Designing a minibinder for a Clostridiales tail completion protein

The target is the tail completion protein of a Clostridiales bacterium, possibly just one domain of it: MTDIFASAVGAALGASFPGVAITVGRPPADATAPSLFFTVDRFYSSGGDPKVAVKIRYFTAGAPSAVHDGSALLNAVRELSPGDDKVVAESYECKAYDRYSELTVVYSGEMAATIPPPAYGSVPMKSIEINVSFI

The starting binder is: GRSHRITLTFDKDGKAISKSERGVDEALDKFIFKLLSSPDGKIKPEDVPSSISEKFLKSIQKTIKFAKKNGNAIVDMKFIYND

Structure prediction before any mutation:
């Protein structure tokens, strides 16, 4: 059985990263660049809402970059079409490790059939709260 | 007002080693990506979302520049929209 989320992720990554091997699962110890590995995990939030976490590990030919690789990965999977549904990432985190960049993206498990509104370009920001901490 | 949260982590050399977002907004994400990719923090006016005033832009730029220079920093930004 093919998981509809896994199929959607694989299709999205394939479209954005032509020629890069894409494997469902955790990377083996001998994974080589360039390659993509991903997993799909379903869970419930502390509030009881169903969620889907997609974790993507991208072994790059050059040095991993949380900014560059994170943007490229997110652009590929921000919107997915699992089955007849459309889902949009509600949060993500990208980290750079020694051999790969890792993007973790969270989607609603209730799968909204709608694409989110266009960017907030016409709605002005009321405020910005900035906190800086060290170490 | 809707809110978005972006968290950036910088290592000892000022390299952004993680970036996370709650309430993902494509335009805001691309804006932050371009700021982080700019060596001097400059950004083209057309790449600034119209939702961000010049005051907020300068505050964000100053904060990121400070965090990069200091190193070992976490910048947590919460954007609240007027809606």
């Amino acid at each position: 059985m093919t998981d509809i989320f896994a199929s959607a992720v694989g299709a999205a990554l394939g479209a954005s990263f032509p020629g890069v091997a894409i494997t469902v699962g955790r990377p083996p110890a001998d994974a080589t660049a360039p390659s993509l590995f991903f997993t799909v995990d379903r869970f419930y939030s502390s509030g009881g809402d169903p969620k889907v976490a997609v974790k993507i590990r991208y072994f790059t030919a050059g040095a991993p970059s949380a900014v560059h690789d994170g943007s490229a990965l997110l652009n590929a999977v921000r919107e997915l079409s699992p089955g007849d549904d459309k889902v949009v990432a509600e949060s993500y985190e990208c980290k750079a490790y020694d051999r790969y960049s890792e993007l973790t993206v969270v989607y609603s498990g209730e799968m909204a059939a709608t694409i989110p509104p266009p960017a907030y370009g016409s709605v002005p920001m009321k405020s910005i709260e900035i906190n800086v901490s060290f170490i | 007002g809707r809110s978005h949260r972006i968290t950036l982590t910088f290592d000892k050399d000022g390299k952004a080693i993680s970036k996370s977002e709650r309430g993902v907004d494509e335009a805001l994400d691309k804006f932050i990506f371009k700021l982080l990719s700019s060596p001097d923090g400059k950004i083209k006016p057309e790449d600034v979302p119209s939702s961000i005033s010049e005051k907020f832009l300068k505050s964000i730029q100053k904060t990121i520049k400070f965090a990069k220079k200091n190193g070992n920093a976490i910048v947590d930004m919460k954007f609240i929209y007027n809606d």

Nothing here was measured in a lab; all structures and outcomes are computed predictions.

Each design is compared with the parent sequence, the best binder so far. In the binder's second strand, K19 touches and hydrogen-bonds to target Y92; in its second helix, F56 covers target M125 through I128. True or false: K19->F/F56->H raises predicted affinity.

Result: True, and this becomes the parent sequence. F19 keeps the backbone bond to target C94 and nestles among A66, V67, G70, Y92 and C94, while H56 touches only I128. A ring probably suits that largely nonpolar hollow better than lysine, though the swaps cannot be credited separately.

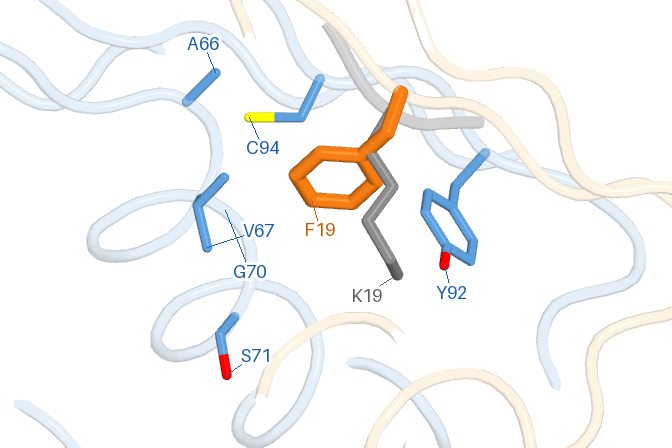
K19->F beside target A66, V67, G70, Y92 and C94, with the old side chain gray, the new one orange and target residues blue. In every panel, a dashed line is a polar contact in that particular model; only those that persist from model to model count as bonds in the text.

In the binder's third strand, N72 pairs with the backbone of target I135, I80 touches target K126 and E129, and Y81 touches target V123 and M125. Does N72->R/I80->V/Y81->F leave predicted binding better or worse?

Result: Neither, so the parent stays. V80 loses target E129 and F81 adds target Y120. The backbone bonds all survive, which may explain the tolerance.

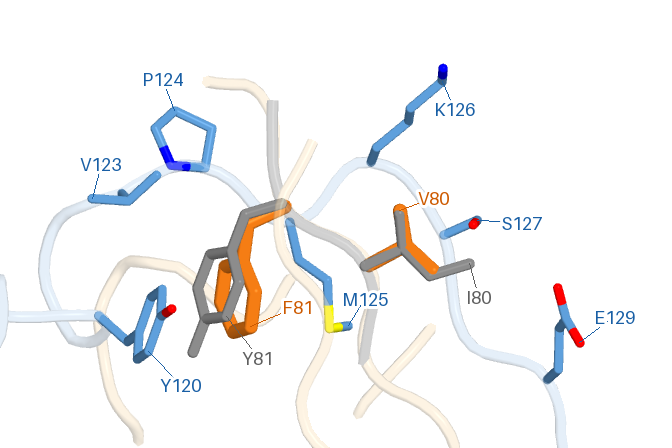
Y81->F and I80->V near target Y120, V123, M125, K126 and E129.

Binder A16, in a loop, only grazes target A66 and V67. Should the A16->V design be expected to bind worse than the parent?

Result: No, it should bind better, and the swap is kept. Valine rests against target V67, and its two extra methyl groups likely fill a small hydrophobic gap.

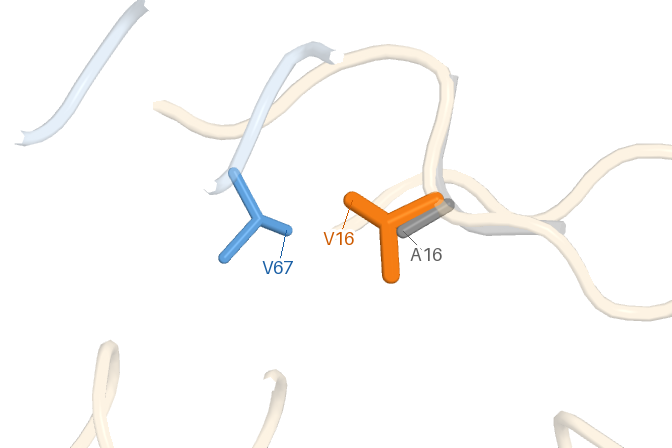
A16->V beside target V67.

Binder strand residue H4 touches target Y120, S20 touches target E93, and Y81 lies across target Y120, V123 and M125. Is predicted affinity lower or higher after H4->N/S20->D/Y81->K?

Result: Much lower, and the design is dropped. N4 has no lasting contact, K81 retains only target M125, and D20 puts a negative charge near target E93. Binder R2 also loses target Y120. Both repulsion and the uncovering of Y120 could contribute.

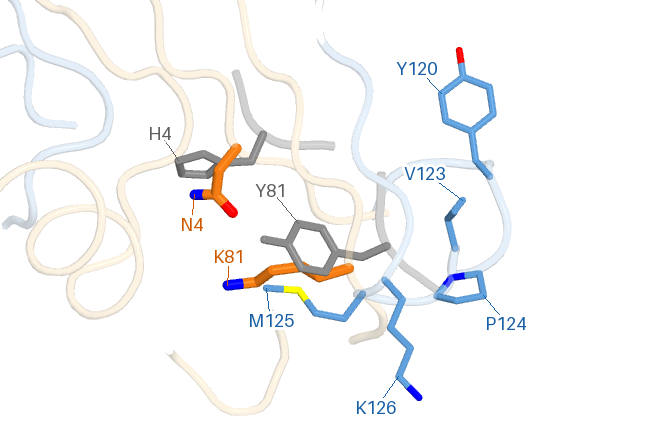
Y81->K and H4->N near target Y120, V123 and M125.

Binder F19 contacts target A66, G70, Y92 and C94, while R22, further along the strand, brushes target E90 and S91. Does F19->Y/R22->N make a better or a worse binder in the model?

Result: A worse one, so the parent stands. Y19 keeps those contacts and adds a hydrogen bond to the backbone of target S71; N22 remains peripheral. Burying a hydroxyl may cost more than that bond repays, but the contacts do not settle the cause.

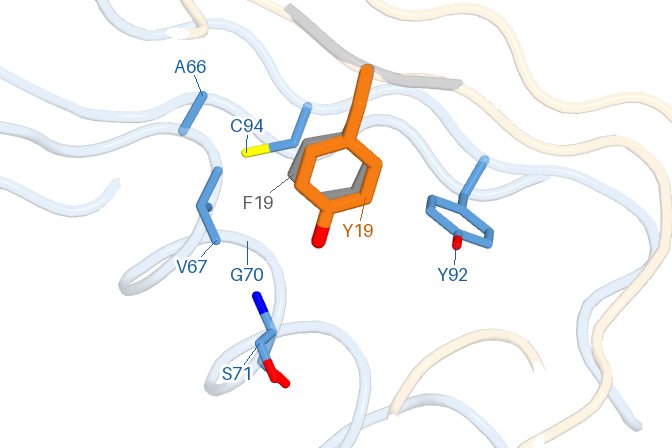
F19->Y among target A66, G70, S71, Y92 and C94.

Binder E21 touches and hydrogen-bonds to target Y92. In the binder's loops, V24 contacts target A89 through Y92, and I52 meets target M125. True or false: E21->M/V24->N/I52->L boosts computed affinity.

Result: True, and all three swaps carry forward. M21 lies against target Y92 without the side-chain hydrogen bond, N24 makes only glancing contacts, and L52 still meets target M125. Methionine may suit the tyrosine ring better than a charged group, though this design does not isolate it.

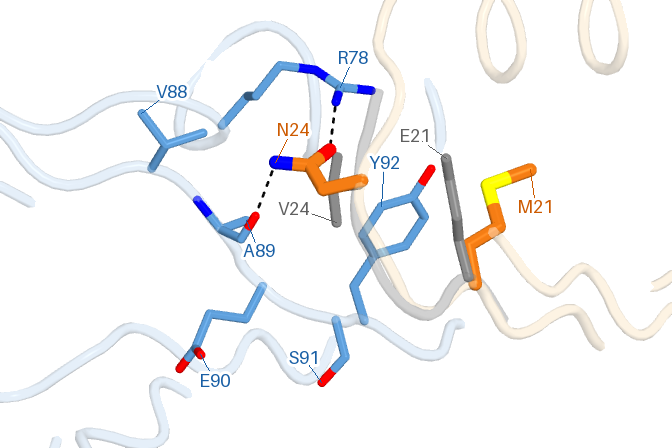
V24->N and E21->M near target R78, A89, E90, S91 and Y92.

Binder D25, in a loop, touches target Y120, and I60, in the second helix, touches target I128. Is the D25->L/I60->W design predicted to bind better or worse?

Result: Far worse, and it is set aside. L25 still touches target Y120, but W60 only skims target I128 and I130, and binder S51 and H56 lose their packing against target M125. Tryptophan may be too bulky here, although leucine could share the blame.

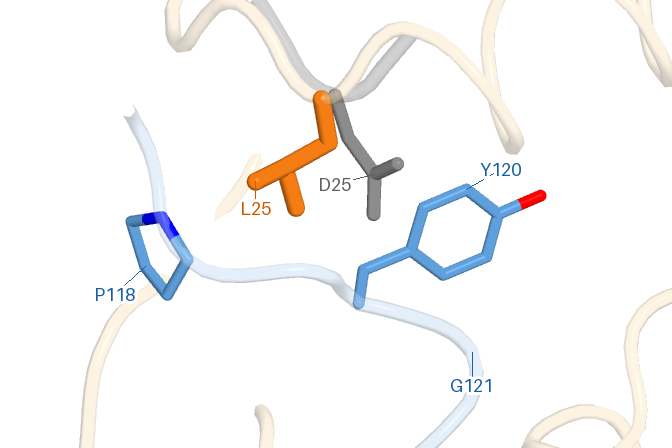
D25->L near target P118, Y120 and G121.

On the binder's third strand, M77 touches target I130 and K78 touches target E129; just beyond, N82 meets target K126. Would you expect M77->Y/K78->Y/N82->I to weaken binding?

Result: Yes, predicted binding is worse, and the parent remains. Y77 still touches target I130, and I82 spreads over target P124, M125 and K126, but Y78 keeps only its backbone bonding to E129. Losing a positive charge beside that glutamate is one plausible cost.

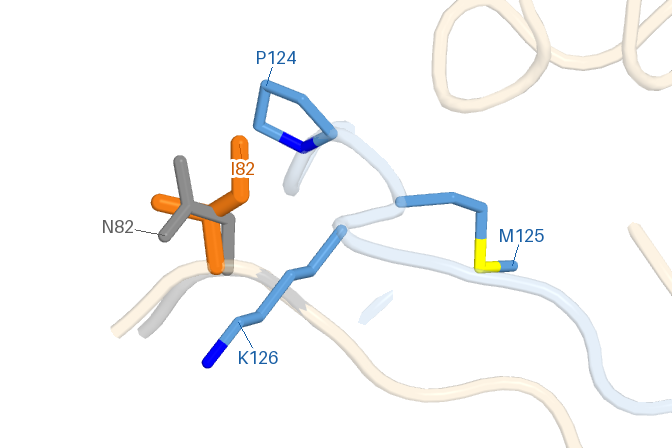
N82->I beside target P124, M125 and K126.

Binder N24 sits loosely near target R78, V88, A89 and Y120. E26, in the binder's first helix, touches target R78 but is close to the like-charged target E79. Is modelled affinity lower or higher after N24->E/E26->W?

Result: Higher, giving a new parent sequence. W26 lies against target L74, R78 and Y92, and binder F19 now reaches L74 too, while E24 makes little contact. The broad ring and relief of repulsion probably outweigh the lost salt bridge between binder D29 and target R78, though E24 may also help.

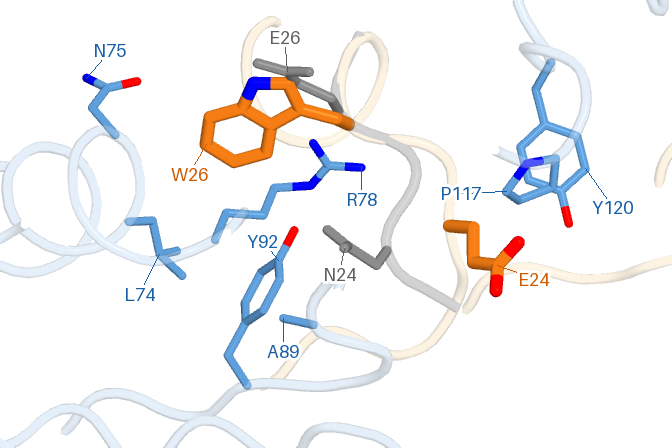
N24->E and E26->W near target L74, R78, Y92, P117 and Y120.

Binder loop residue K15 hydrogen-bonds to the backbone of target P64, and strand residue D76 pairs with the backbone of target N131. Does K15->H/D76->N give a better or a worse predicted binder?

Result: Neither; it stays comparable and is not adopted. H15 makes no steady contact, suggesting that the lysine's bond matters little. N76 preserves the backbone pairing.

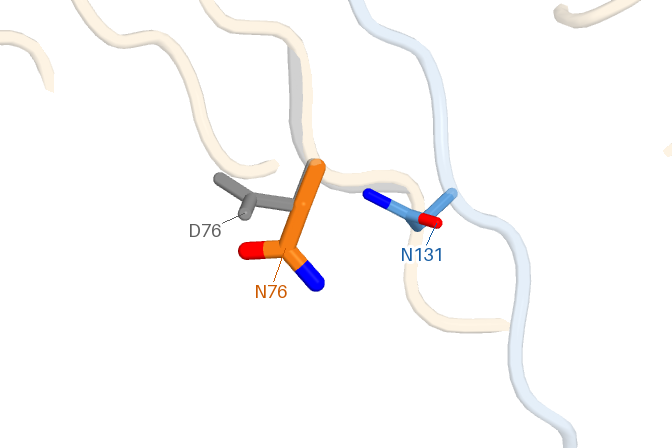
D76->N beside target N131.

Binder L52 touches target M125, and binder I60 touches target I128. True or false: L52->F/I60->D improves predicted affinity.

Result: False; it stays level, and the parent is unchanged. F52 still meets target M125, while D60 has little contact with target I128 or I130. Unless phenylalanine compensates, position 60 seems to tolerate losing hydrophobic contact.

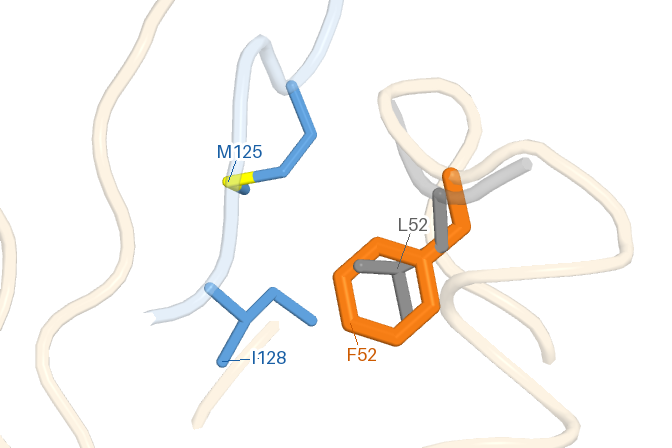
L52->F near target M125 and I128.

Binder M21 rests on target Y92, and binder Y81 on target Y120, V123 and M125. Does M21->F/Y81->F leave modelled binding better or worse?

Result: Worse, so neither swap is kept. F21 still touches target Y92, while F81 lets go of target Y120. Since Y81->F appeared in an earlier neutral design, suspicion falls on the rigid ring at 21, though the surrounding sequence differs.

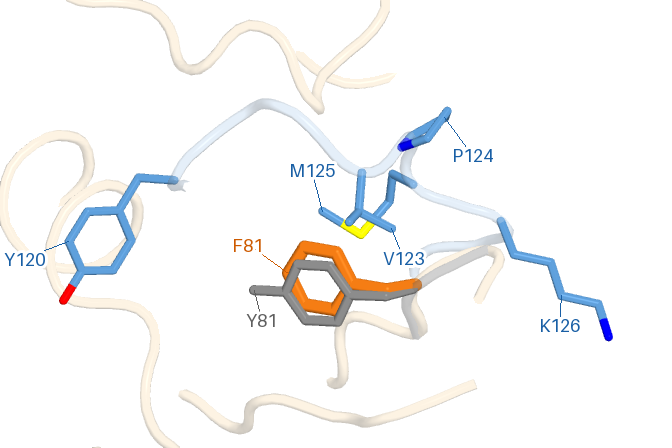
Y81->F near target Y120, V123 and M125.

M21->E restores the binder's original residue next to target Y92, in place of the methionine lying against it. Should this design be expected to bind worse than the parent?

Result: Yes, it is predicted to be worse, and methionine stays. E21 touches target Y92 and keeps the backbone pairing, but its earlier side-chain hydrogen bond does not return. This lone swap suggests that a flexible nonpolar chain suits the site better than a carboxylate.

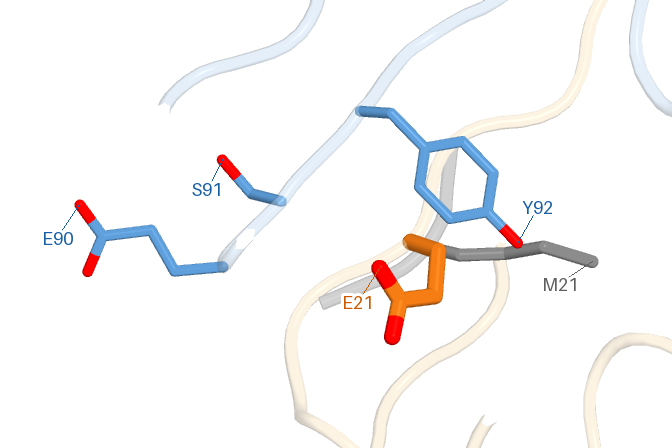
M21->E near target E90, S91 and Y92.

Binder V16 touches target V67, and binder M21 touches target Y92. Is predicted affinity lower or higher after V16->L/M21->E?

Result: Much lower, and the parent holds. E21 behaves as before, and L16 reaches target A66 as well as V67. The loss exceeds that from M21->E alone, so leucine appears to do harm, perhaps by overfilling a space that valine fits.

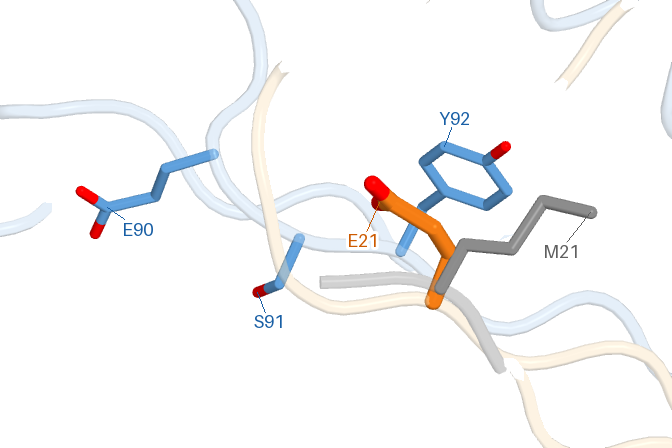
M21->E, here combined with V16->L, near target E90, S91 and Y92.

Binder strand residues I17 and D76 bond through their backbones to target A96 and N131, respectively. Does I17->Y/D76->A make a better or a worse binder in the model?

Result: Neither, and the parent is retained. Both pairings persist, so the side chains at these positions probably contribute little.

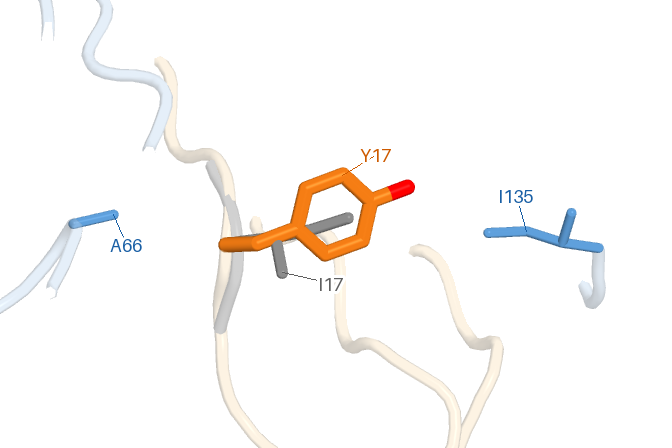
I17->Y with target A66 and I135.

Binder F19 sits among target A66, G70, L74 and C94, I60 touches target I128, and third-strand F79 spans target M125 and I128. True or false: F19->M/I60->M/F79->D strengthens predicted binding.

Result: False; it weakens, and the swaps are discarded. The M19 side chain touches only target V67, M60 keeps target I128, and D79 loses I128. Removing two rings from nonpolar patches, and putting a charge in one, is the likely cost.

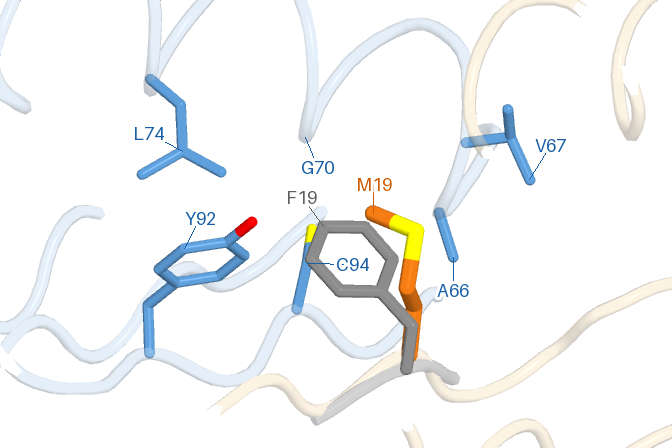
F19->M among target A66, V67, G70, L74, Y92 and C94.

The best design overall carries A16->V/K19->F/E21->M/V24->E/E26->W/I52->L/F56->H. It is predicted to bind far better than the starting binder, with a confidently modelled interface.

Its sequence is: GRSHRITLTFDKDGKVISFSMRGEDWALDKFIFKLLSSPDGKIKPEDVPSSLSEKHLKSIQKTIKFAKKNGNAIVDMKFIYND

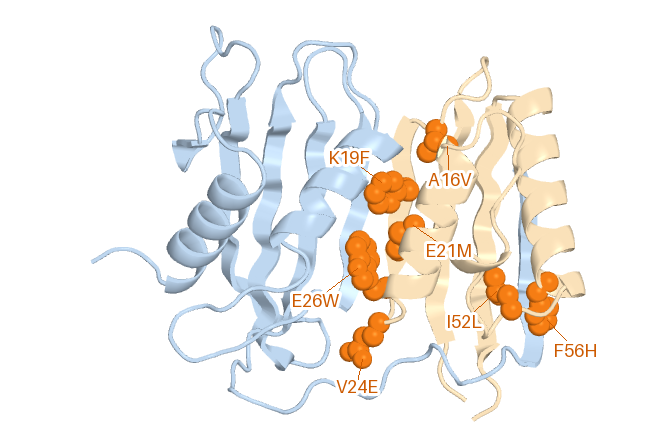
The final complex, with the target pale blue, the binder pale orange and side chains that differ from the start as orange spheres.

What does this target want from a binder? The predictions favor two runs of backbone pairing: binder residues 17 to 23 along target E90 to A96, and binder residues 72 to 82 along target P124 to I135. Positions that mainly lend their backbone, such as 17, 72 and 76, appear to accept varied side chains.

Around target V67, L74 and Y92, the predictions favor nonpolar side chains of the right size on the binder: valine at 16, phenylalanine at 19, methionine at 21 and tryptophan at 26. Along target Y120 to I128, they favor keeping the binder's rings at 79 and 81 and a hydrophobic residue at 52.

The clearest things to avoid are glutamate at binder position 21 and, alongside it, leucine at 16. Designs with several swaps also argue, less firmly, against an acid near target E93, a charge at binder 79 or 81, tyrosine at 19, phenylalanine at 21 and tryptophan at 60. Extra bulk or an extra hydrogen bond does not by itself ensure better predicted binding.